A glutamate on a surface helix, with a second glutamate one turn away, gives this binding site its acidic character. Histidine and other aromatic side chains lie alongside the pair. The target is a bacterial Thoeris protein, the ThsB TIR-like domain-containing protein, and the binder is a helical minibinder of 68 residues. All structures and binding effects here are model predictions, so experiments might show something different.

Target sequence: MGSISQQDPVRVFVSHAFEASDDYHRVFEYLESSHNFYYRNCSDPESKAGADREAQKEELRKQINLAECIIIPSGQYERYRDWIDFQLNCAKGFNKRVIVLETFGVKQKLPVQLEALADEVIEWNEREIADAIRRQARHEDTARWDVIEFKLD

Starting binder sequence: GEETAERRFLRSPILRRRFGRLYREGSFSDEEAIEEMVRLYRRIYGEEVRMERVERFFKRLVLRRRRQ

The predicted pose of the binder on its target:
């Protein structure tokens, strides 16, 4: 498993319901603001967006299977519940790590399904998102090495 | 188009912060700043359609900045 670099960017999938929502775009805004973080976007909301449901499911399986980890903004969940449940179950079936982002801009309880199946739940923070991807996709130690921090898990 | 790029810029603190930083740090020419903003826009929004209009918006933005 290689280090994240320009030559070996980490492959990510951001959940979508065949449209680029505000939360979808916001994930990439945050990833692009992260210093020295090299990623490849495996998501394509336009691909098969007008196709029948079975073709759409197969397209999502393809996009998720290409990715090293899956990012789910929780704020989309209630609006797109069926599609996000499918993607969540698909990710777990492919043994992909799932990072759930808490609701942007407001405090809300995480939906039970997301809480139960998330490998990590994080806030909307530029450093936190990139670090979670490093931990979940590439097993990188994201603790600052010049500051020793003891965490009781 | 150009109106979409303007709306996204006005609504995104991250785009506005990046643009402001380019000029405060003084390390980018106007052309370099435009290129960086277009590259950033493309990576976030993934659009191939009318990218020349996105570039035109950032060119106009740079010109307005210089006159202030």
């Amino acid at each position: 498993m290689g280090s994240i670099s320009q030559q070996d960017p980490v492959r990510v999938f951001v959940s979508h319901a065949f449209e680029a929502s505000d939360d979808y775009h916001r994930v990439f805004e945050y990833l692009e603001s992260s210093h020295n973080f090299y990623y490849r976007n495996c998501s394509d909301p336009e691909s098969k967006a007008g196709a029948d449901r079975e073709a759409q499911k197969e397209e999502l399986r393809k996009q998720i299977n290409l990715a090293e980890c899956i990012i789910i903004p929780s704020g989309q969940y209630e609006r797109y519940r069926d599609w996000i449940d499918f993607q969540l179950n698909c990710a777990k079936g492919f043994n992909k790590r799932v990072i759930v982002l808490e609701t942007f801009g407001v405090k809300q309880k995480l939906p039970v399904q997301l809480e139960a199946l998330a490998d990590e739940v994080i806030e909307w923070n530029e450093r936190e998102i990139a670090d979670a991807i490093r931990r979940q996709a590439r097993h990188e130690d994201t603790a600052r090495w010049d500051v020793i921090e003891f965490k009781l898990d | 188009g150009e109106e979409t790029a303007e709306r996204r810029f006005l609504r995104s603190p991250i785009l506005r912060r990046r643009f402001g930083r380019l000029y405060r740090e003084g390390s980018f020419s106007d052309e370099e700043a435009i290129e960086e903003m277009v590259r950033l826009y493309r990576r976030i929004y993934g659009e191939e359609v009318r990218m020349e209009r996105v570039e035109r918006f950032f060119k106009r933005l740079v010109l307005r900045r210089r006159r202030q």

Each round makes one substitution in the parent, the best binder so far, and compares the variant with it.

## Round 1: R43E

Given R43E, the variant is expected to fall far short of the parent in binding the target. Arg43, on the binder's third helix, forms a salt bridge with target Glu32, rests against Glu32 and Tyr39, and hydrogen-bonds to the Tyr39 backbone. With glutamate there, the binder has no reliable placement on the target. Reversing the charge probably turns attraction to Glu32 into repulsion.

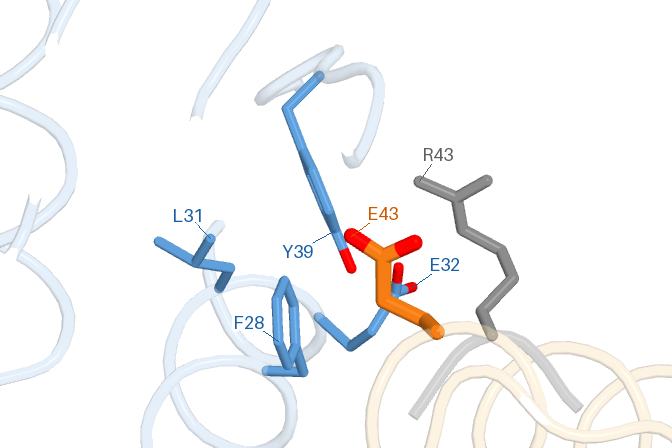
R43E overlaid on the parent's pose, with the old side chain in gray, the new one in orange, and target Phe28, Leu31, Glu32 and Tyr39 in blue. These views use one predicted model apiece and draw its polar contacts as dashes; the text goes by what most predictions agree on, which may be fewer bonds.

## Round 2: R8D

Next to the parent, the R8D variant is predicted to bind much worse. Arg8, on the binder's first helix, only grazes target His25, yet the aspartate variant finds no convincing binding mode. So faint a contact hardly explains the loss, though adding negative charge near an acidic site may contribute.

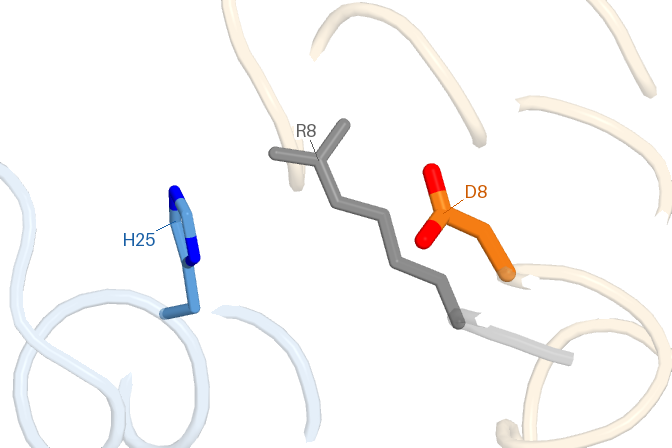
R8D beside target His25.

## Round 3: R43Q

R43Q is likely a major setback. Glutamine can donate hydrogen bonds, but it is shorter than arginine and cannot form the salt bridge with target Glu32, and the variant's placement is uncertain. Since a neutral replacement also fares badly, repulsion is probably not the whole explanation for round 1: arginine's charge and reach appear to matter in themselves.

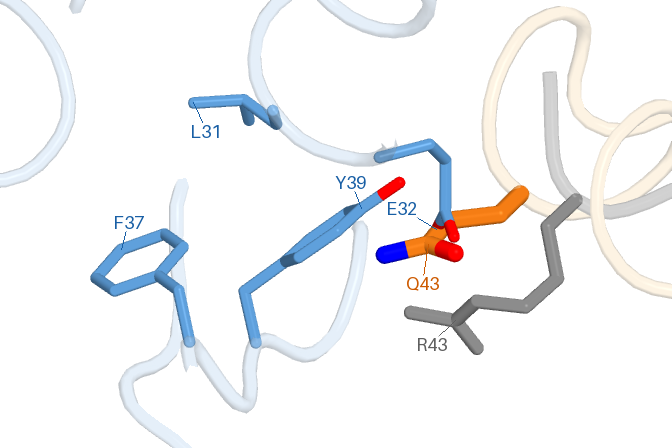
R43Q overlaid on the parent's pose, with target Leu31, Glu32, Phe37 and Tyr39.

## Round 4: I44R

For the I44R variant, the predicted strength of binding shrinks sharply. Ile44, on the binder's third helix, nestles against target Phe28, Glu29 and Glu32, whereas arginine yields no dependable complex. A positive charge might seem suited to the glutamates, but their methylene groups and the phenylalanine ring offer a nonpolar surface that probably prefers a compact hydrophobic partner.

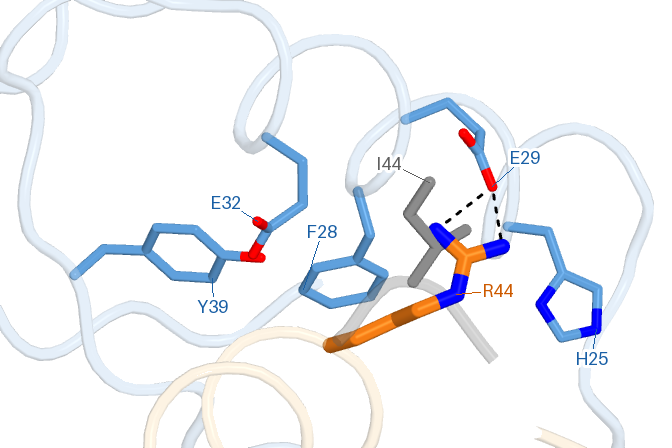
I44R among target His25, Phe28, Glu29, Glu32 and Tyr39.

## Round 5: R39E

Once R39E is introduced, the modelled interaction between binder and target strengthens. Arg39, on the binder's third helix, only brushes target Glu32, and the new glutamate makes no lasting contact. Elsewhere, binder Arg18 gains a hydrogen bond to the Glu32 backbone. The benefit therefore seems indirect, perhaps from easing repulsion within this arginine-rich binder. R39E is carried forward.

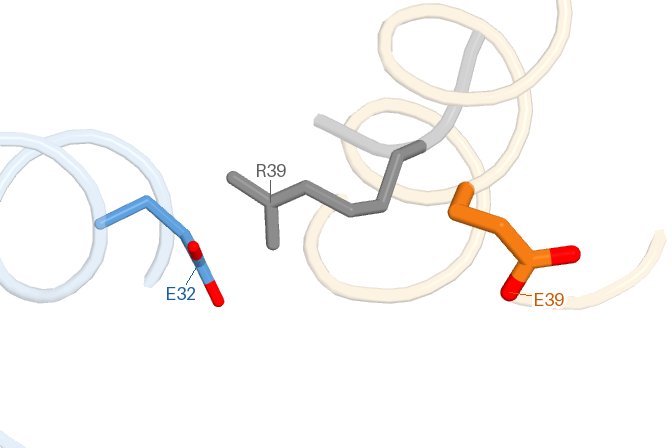
R39E near target Glu32.

## Round 6: R18F

Given R18F, the variant is expected to bind far more weakly than its new parent. Arg18, on the binder's second helix, supplies the recently gained hydrogen bond to the backbone of target Glu32. A phenylalanine side chain has neither a donor nor a positive charge, which may be why the variant cannot be placed with any certainty.

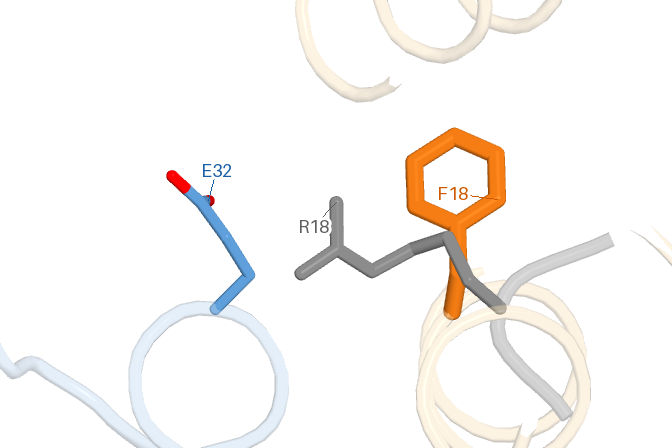
R18F beside target Glu32.

## Round 7: I44R

Next to the parent, which now carries R39E, the I44R variant is predicted to bind far worse. Binder Ile44 still lies against target Phe28, Glu29 and Glu32, and arginine again leaves the complex poorly defined. The apparent need for nonpolar packing holds in both backgrounds.

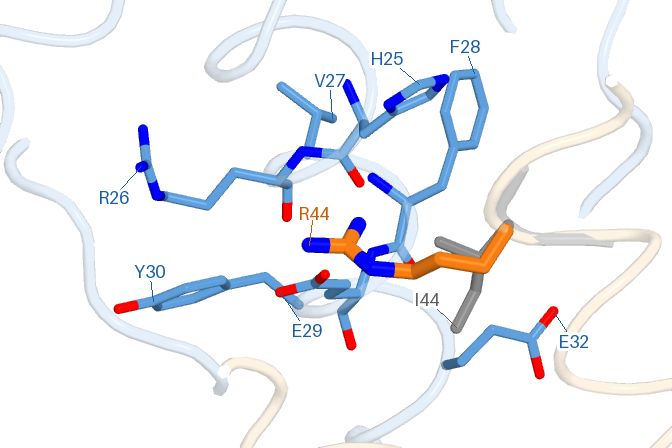
I44R overlaid on the parent's pose, with target residues including His25, Phe28, Glu29 and Glu32.

## Round 8: E48N

E48N is likely a wash. Glu48 sits in a binder loop and has no consistent partner on the target, while asparagine touches target Glu46 and hydrogen-bonds to it. A new contact need not bring a net gain, possibly because exposed polar groups already bond well with water. The parent keeps Glu48.

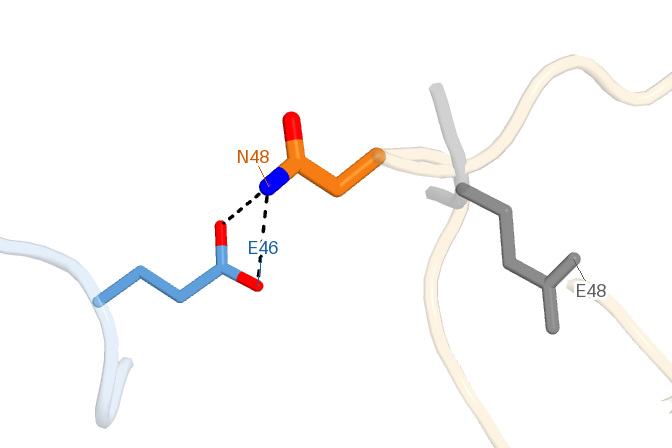
E48N beside target Glu46.

## Round 9: L40V

For the L40V variant, the computed strength of binding grows. At this position on the binder's third helix, leucine and valine both lean on target Glu32. The gains appear elsewhere: binder Arg8 hydrogen-bonds to target His25, binder Leu15 meets target Glu29, and binder Arg21 hydrogen-bonds to the backbone of target Ser33. The smaller side chain may let the other helices settle closer. L40V joins R39E in the parent.

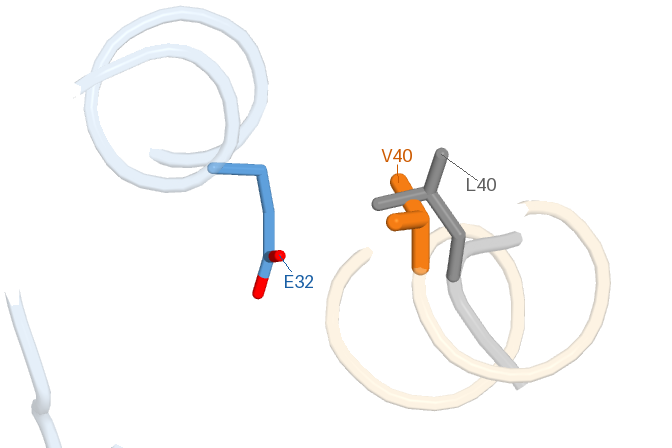
L40V beside target Glu32.

## Round 10: R43P

Once R43P is introduced, the predicted interaction weakens greatly. Binder Arg43 still contacts target Glu32 and forms a salt bridge with it, and the proline variant has no trustworthy bound arrangement. Proline removes the charge, as glutamine does, and its lack of a backbone amide hydrogen may also disrupt the third helix.

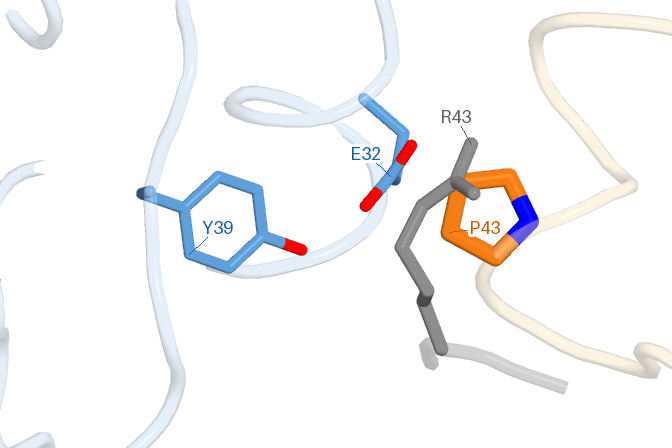
R43P with target Glu32 and Tyr39.

## Round 11: I14M

Given I14M, the variant is expected to surpass the parent in binding the target. Ile14, on the binder's second helix, touches target Glu29, Tyr30, Ser33 and Glu126, and methionine keeps all but Glu126. Binder Arg21 also loses hydrogen bonds to target Ser33 and His35, although its bond to the Ser33 backbone remains. These changes do not explain the gain, but flexible, unbranched methionine may fit the surface more comfortably. I14M is carried forward.

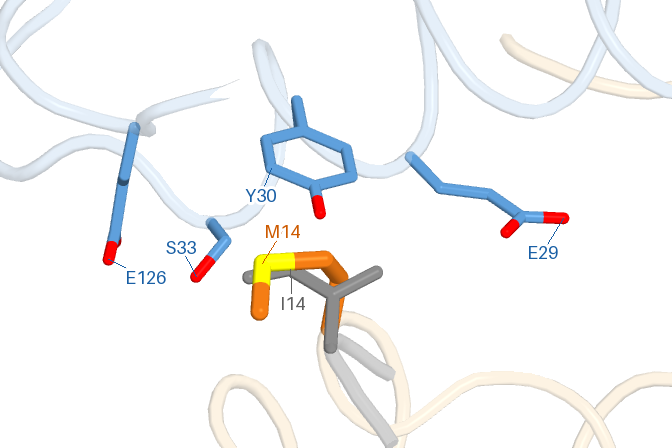
I14M with target Glu29, Tyr30, Ser33 and Glu126.

## Round 12: E48N

Next to the parent, which now includes L40V and I14M, the E48N variant is predicted to bind much worse. In this background, binder Glu48 hydrogen-bonds to target His25, and the asparagine variant has no clear docking position. In round 8, the glutamate has no such bond to lose, which may account for the difference. The effect of a substitution can depend on the parent that receives it.

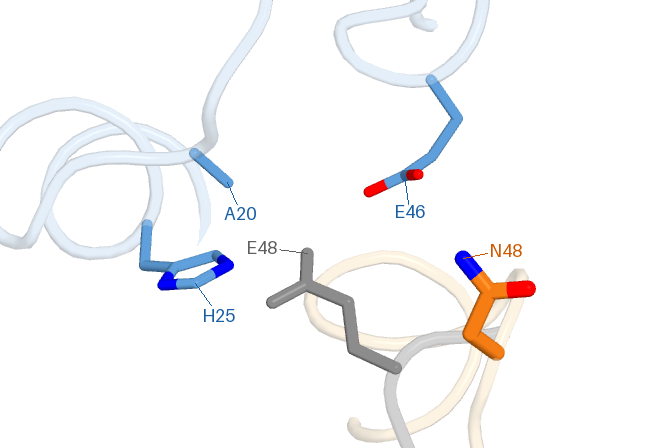
E48N overlaid on the parent's pose, with target Ala20, His25 and Glu46.

## Round 13: Y45T

Y45T is likely a large step backward. Tyr45, on the binder's third helix, lies against target His25 and hydrogen-bonds to target Glu29. With threonine, no credible complex emerges. Threonine also has a hydroxyl, but it lacks the ring and is probably too short to reach the same partners.

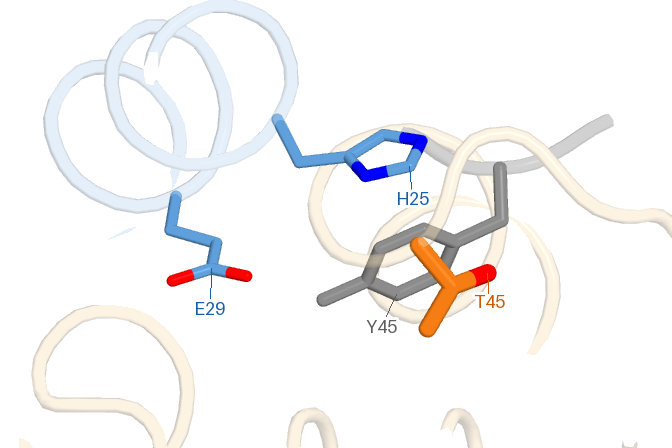
Y45T overlaid on the parent's pose, with target His25 and Glu29.

## Round 14: L15A

For the L15A variant, the modelled strength of binding drops steeply. Leu15, on the binder's second helix, rests on target Glu29, and trimming it to alanine leaves the binding mode in doubt. A lone methyl group probably cannot fill the same space, and it may also give the binder's own fold less support.

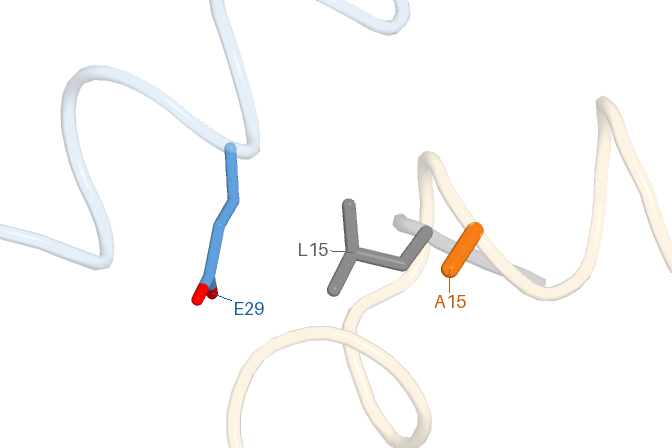
L15A beside target Glu29.

## Round 15: R18Y

Once R18Y is introduced, the computed interaction weakens substantially. Tyrosine preserves the contact that binder Arg18 makes with target Ser33, but loses the hydrogen bond to the backbone of target Glu32. Together with R18F, this suggests that bulk is not enough, and that the position depends on arginine's charged, hydrogen-bonding tip.

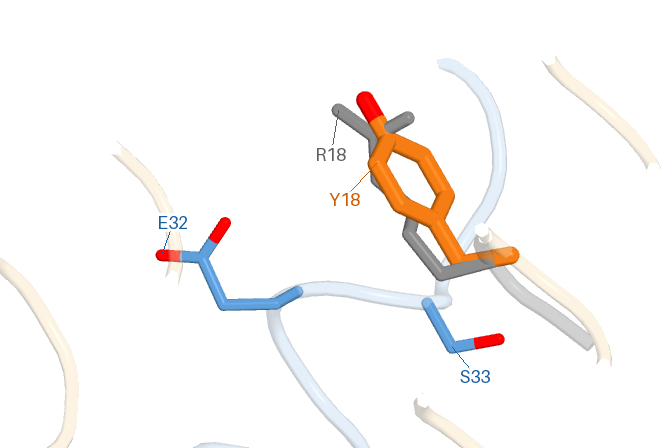
R18Y with target Glu32 and Ser33.

## Round 16: I44Y

Given I44Y, the variant is expected to fall far below the parent in binding. Binder Ile44 fits among target His25, Phe28, Glu29 and Glu32. With tyrosine, the binder sits differently: the new residue touches target Tyr24, Phe28 and Asn41, with a hydrogen bond to Tyr24 and a backbone hydrogen bond to Asn41. The ring may be too large for the original niche, and the new contacts apparently do not compensate.

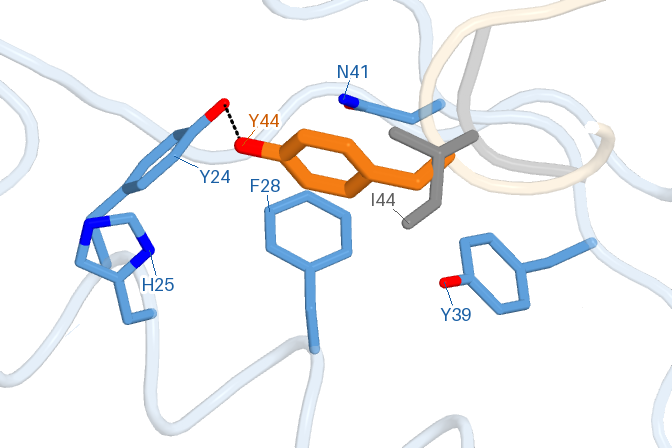
I44Y with the parent overlaid on the new pose, showing target Tyr24, His25, Phe28, Tyr39 and Asn41.

## Round 17: E48M

Next to the parent, the E48M variant is predicted to bind far worse. Methionine is similar in length to binder Glu48 but lacks the carboxylate that bonds to target His25, and the variant's position on the target is unresolved. As in round 12, losing that bond is a plausible cause.

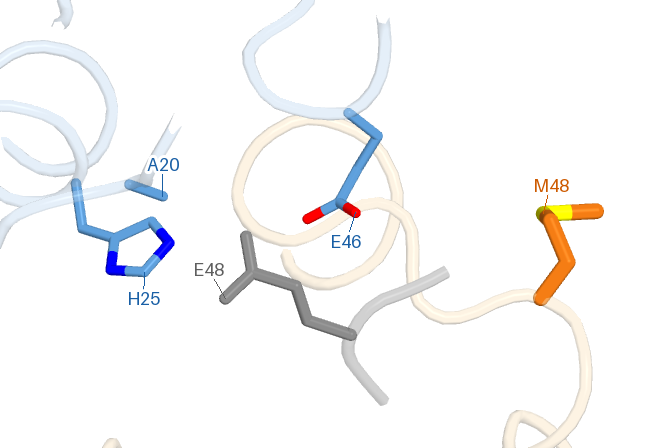
E48M overlaid on the parent's pose, with target Ala20, His25 and Glu46.

## The resulting design

The best design combines I14M, R39E and L40V. It is predicted to bind far better than the starting binder, and its interface is modelled with confidence.

Final binder sequence: GEETAERRFLRSPMLRRRFGRLYREGSFSDEEAIEEMVEVYRRIYGEEVRMERVERFFKRLVLRRRRQ

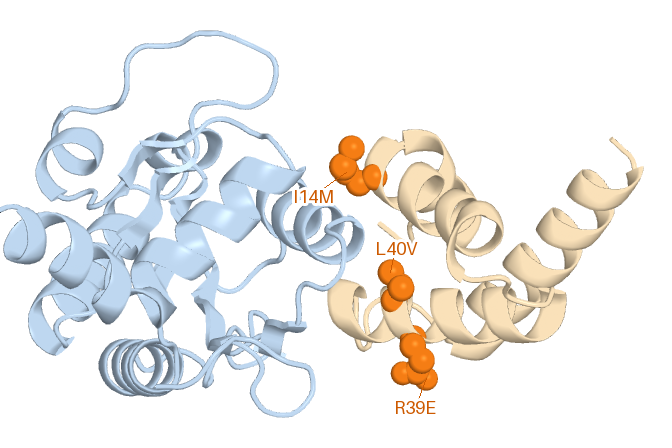
The whole final complex, with the target in pale blue, the binder in pale orange, and the side chains that differ from the start as orange spheres.

## What this target wants from a binder

The predictions favor arginines aimed at the target's acidic side chains and backbone. Binder Arg43 forms a salt bridge with target Glu32 while binder Arg18 bonds to that residue's backbone, and neither tolerates the replacements tried. Binder Arg17 and Arg21 pair with target Glu126, and binder Ser12 bonds to target Glu29, though these positions are untested.

For packing, the predictions favor well-fitted nonpolar side chains on the binder: methionine at 14, leucine at 15, valine at 40 and isoleucine at 44, which together cover the target helix around Glu29 and Glu32. Binder Tyr45 links target His25 and Glu29, and binder Arg8 and Glu48 give His25 hydrogen-bonding partners.

The changes to avoid in the binder are an acid at 8 or 43, an aromatic ring at 18, a charged or bulky residue at 44, a shorter side chain at 15 or 45, and the loss of Glu48 once it engages the target. Positive charge is not favored everywhere, since glutamate is predicted to serve better than arginine at binder position 39, on the edge of the interface.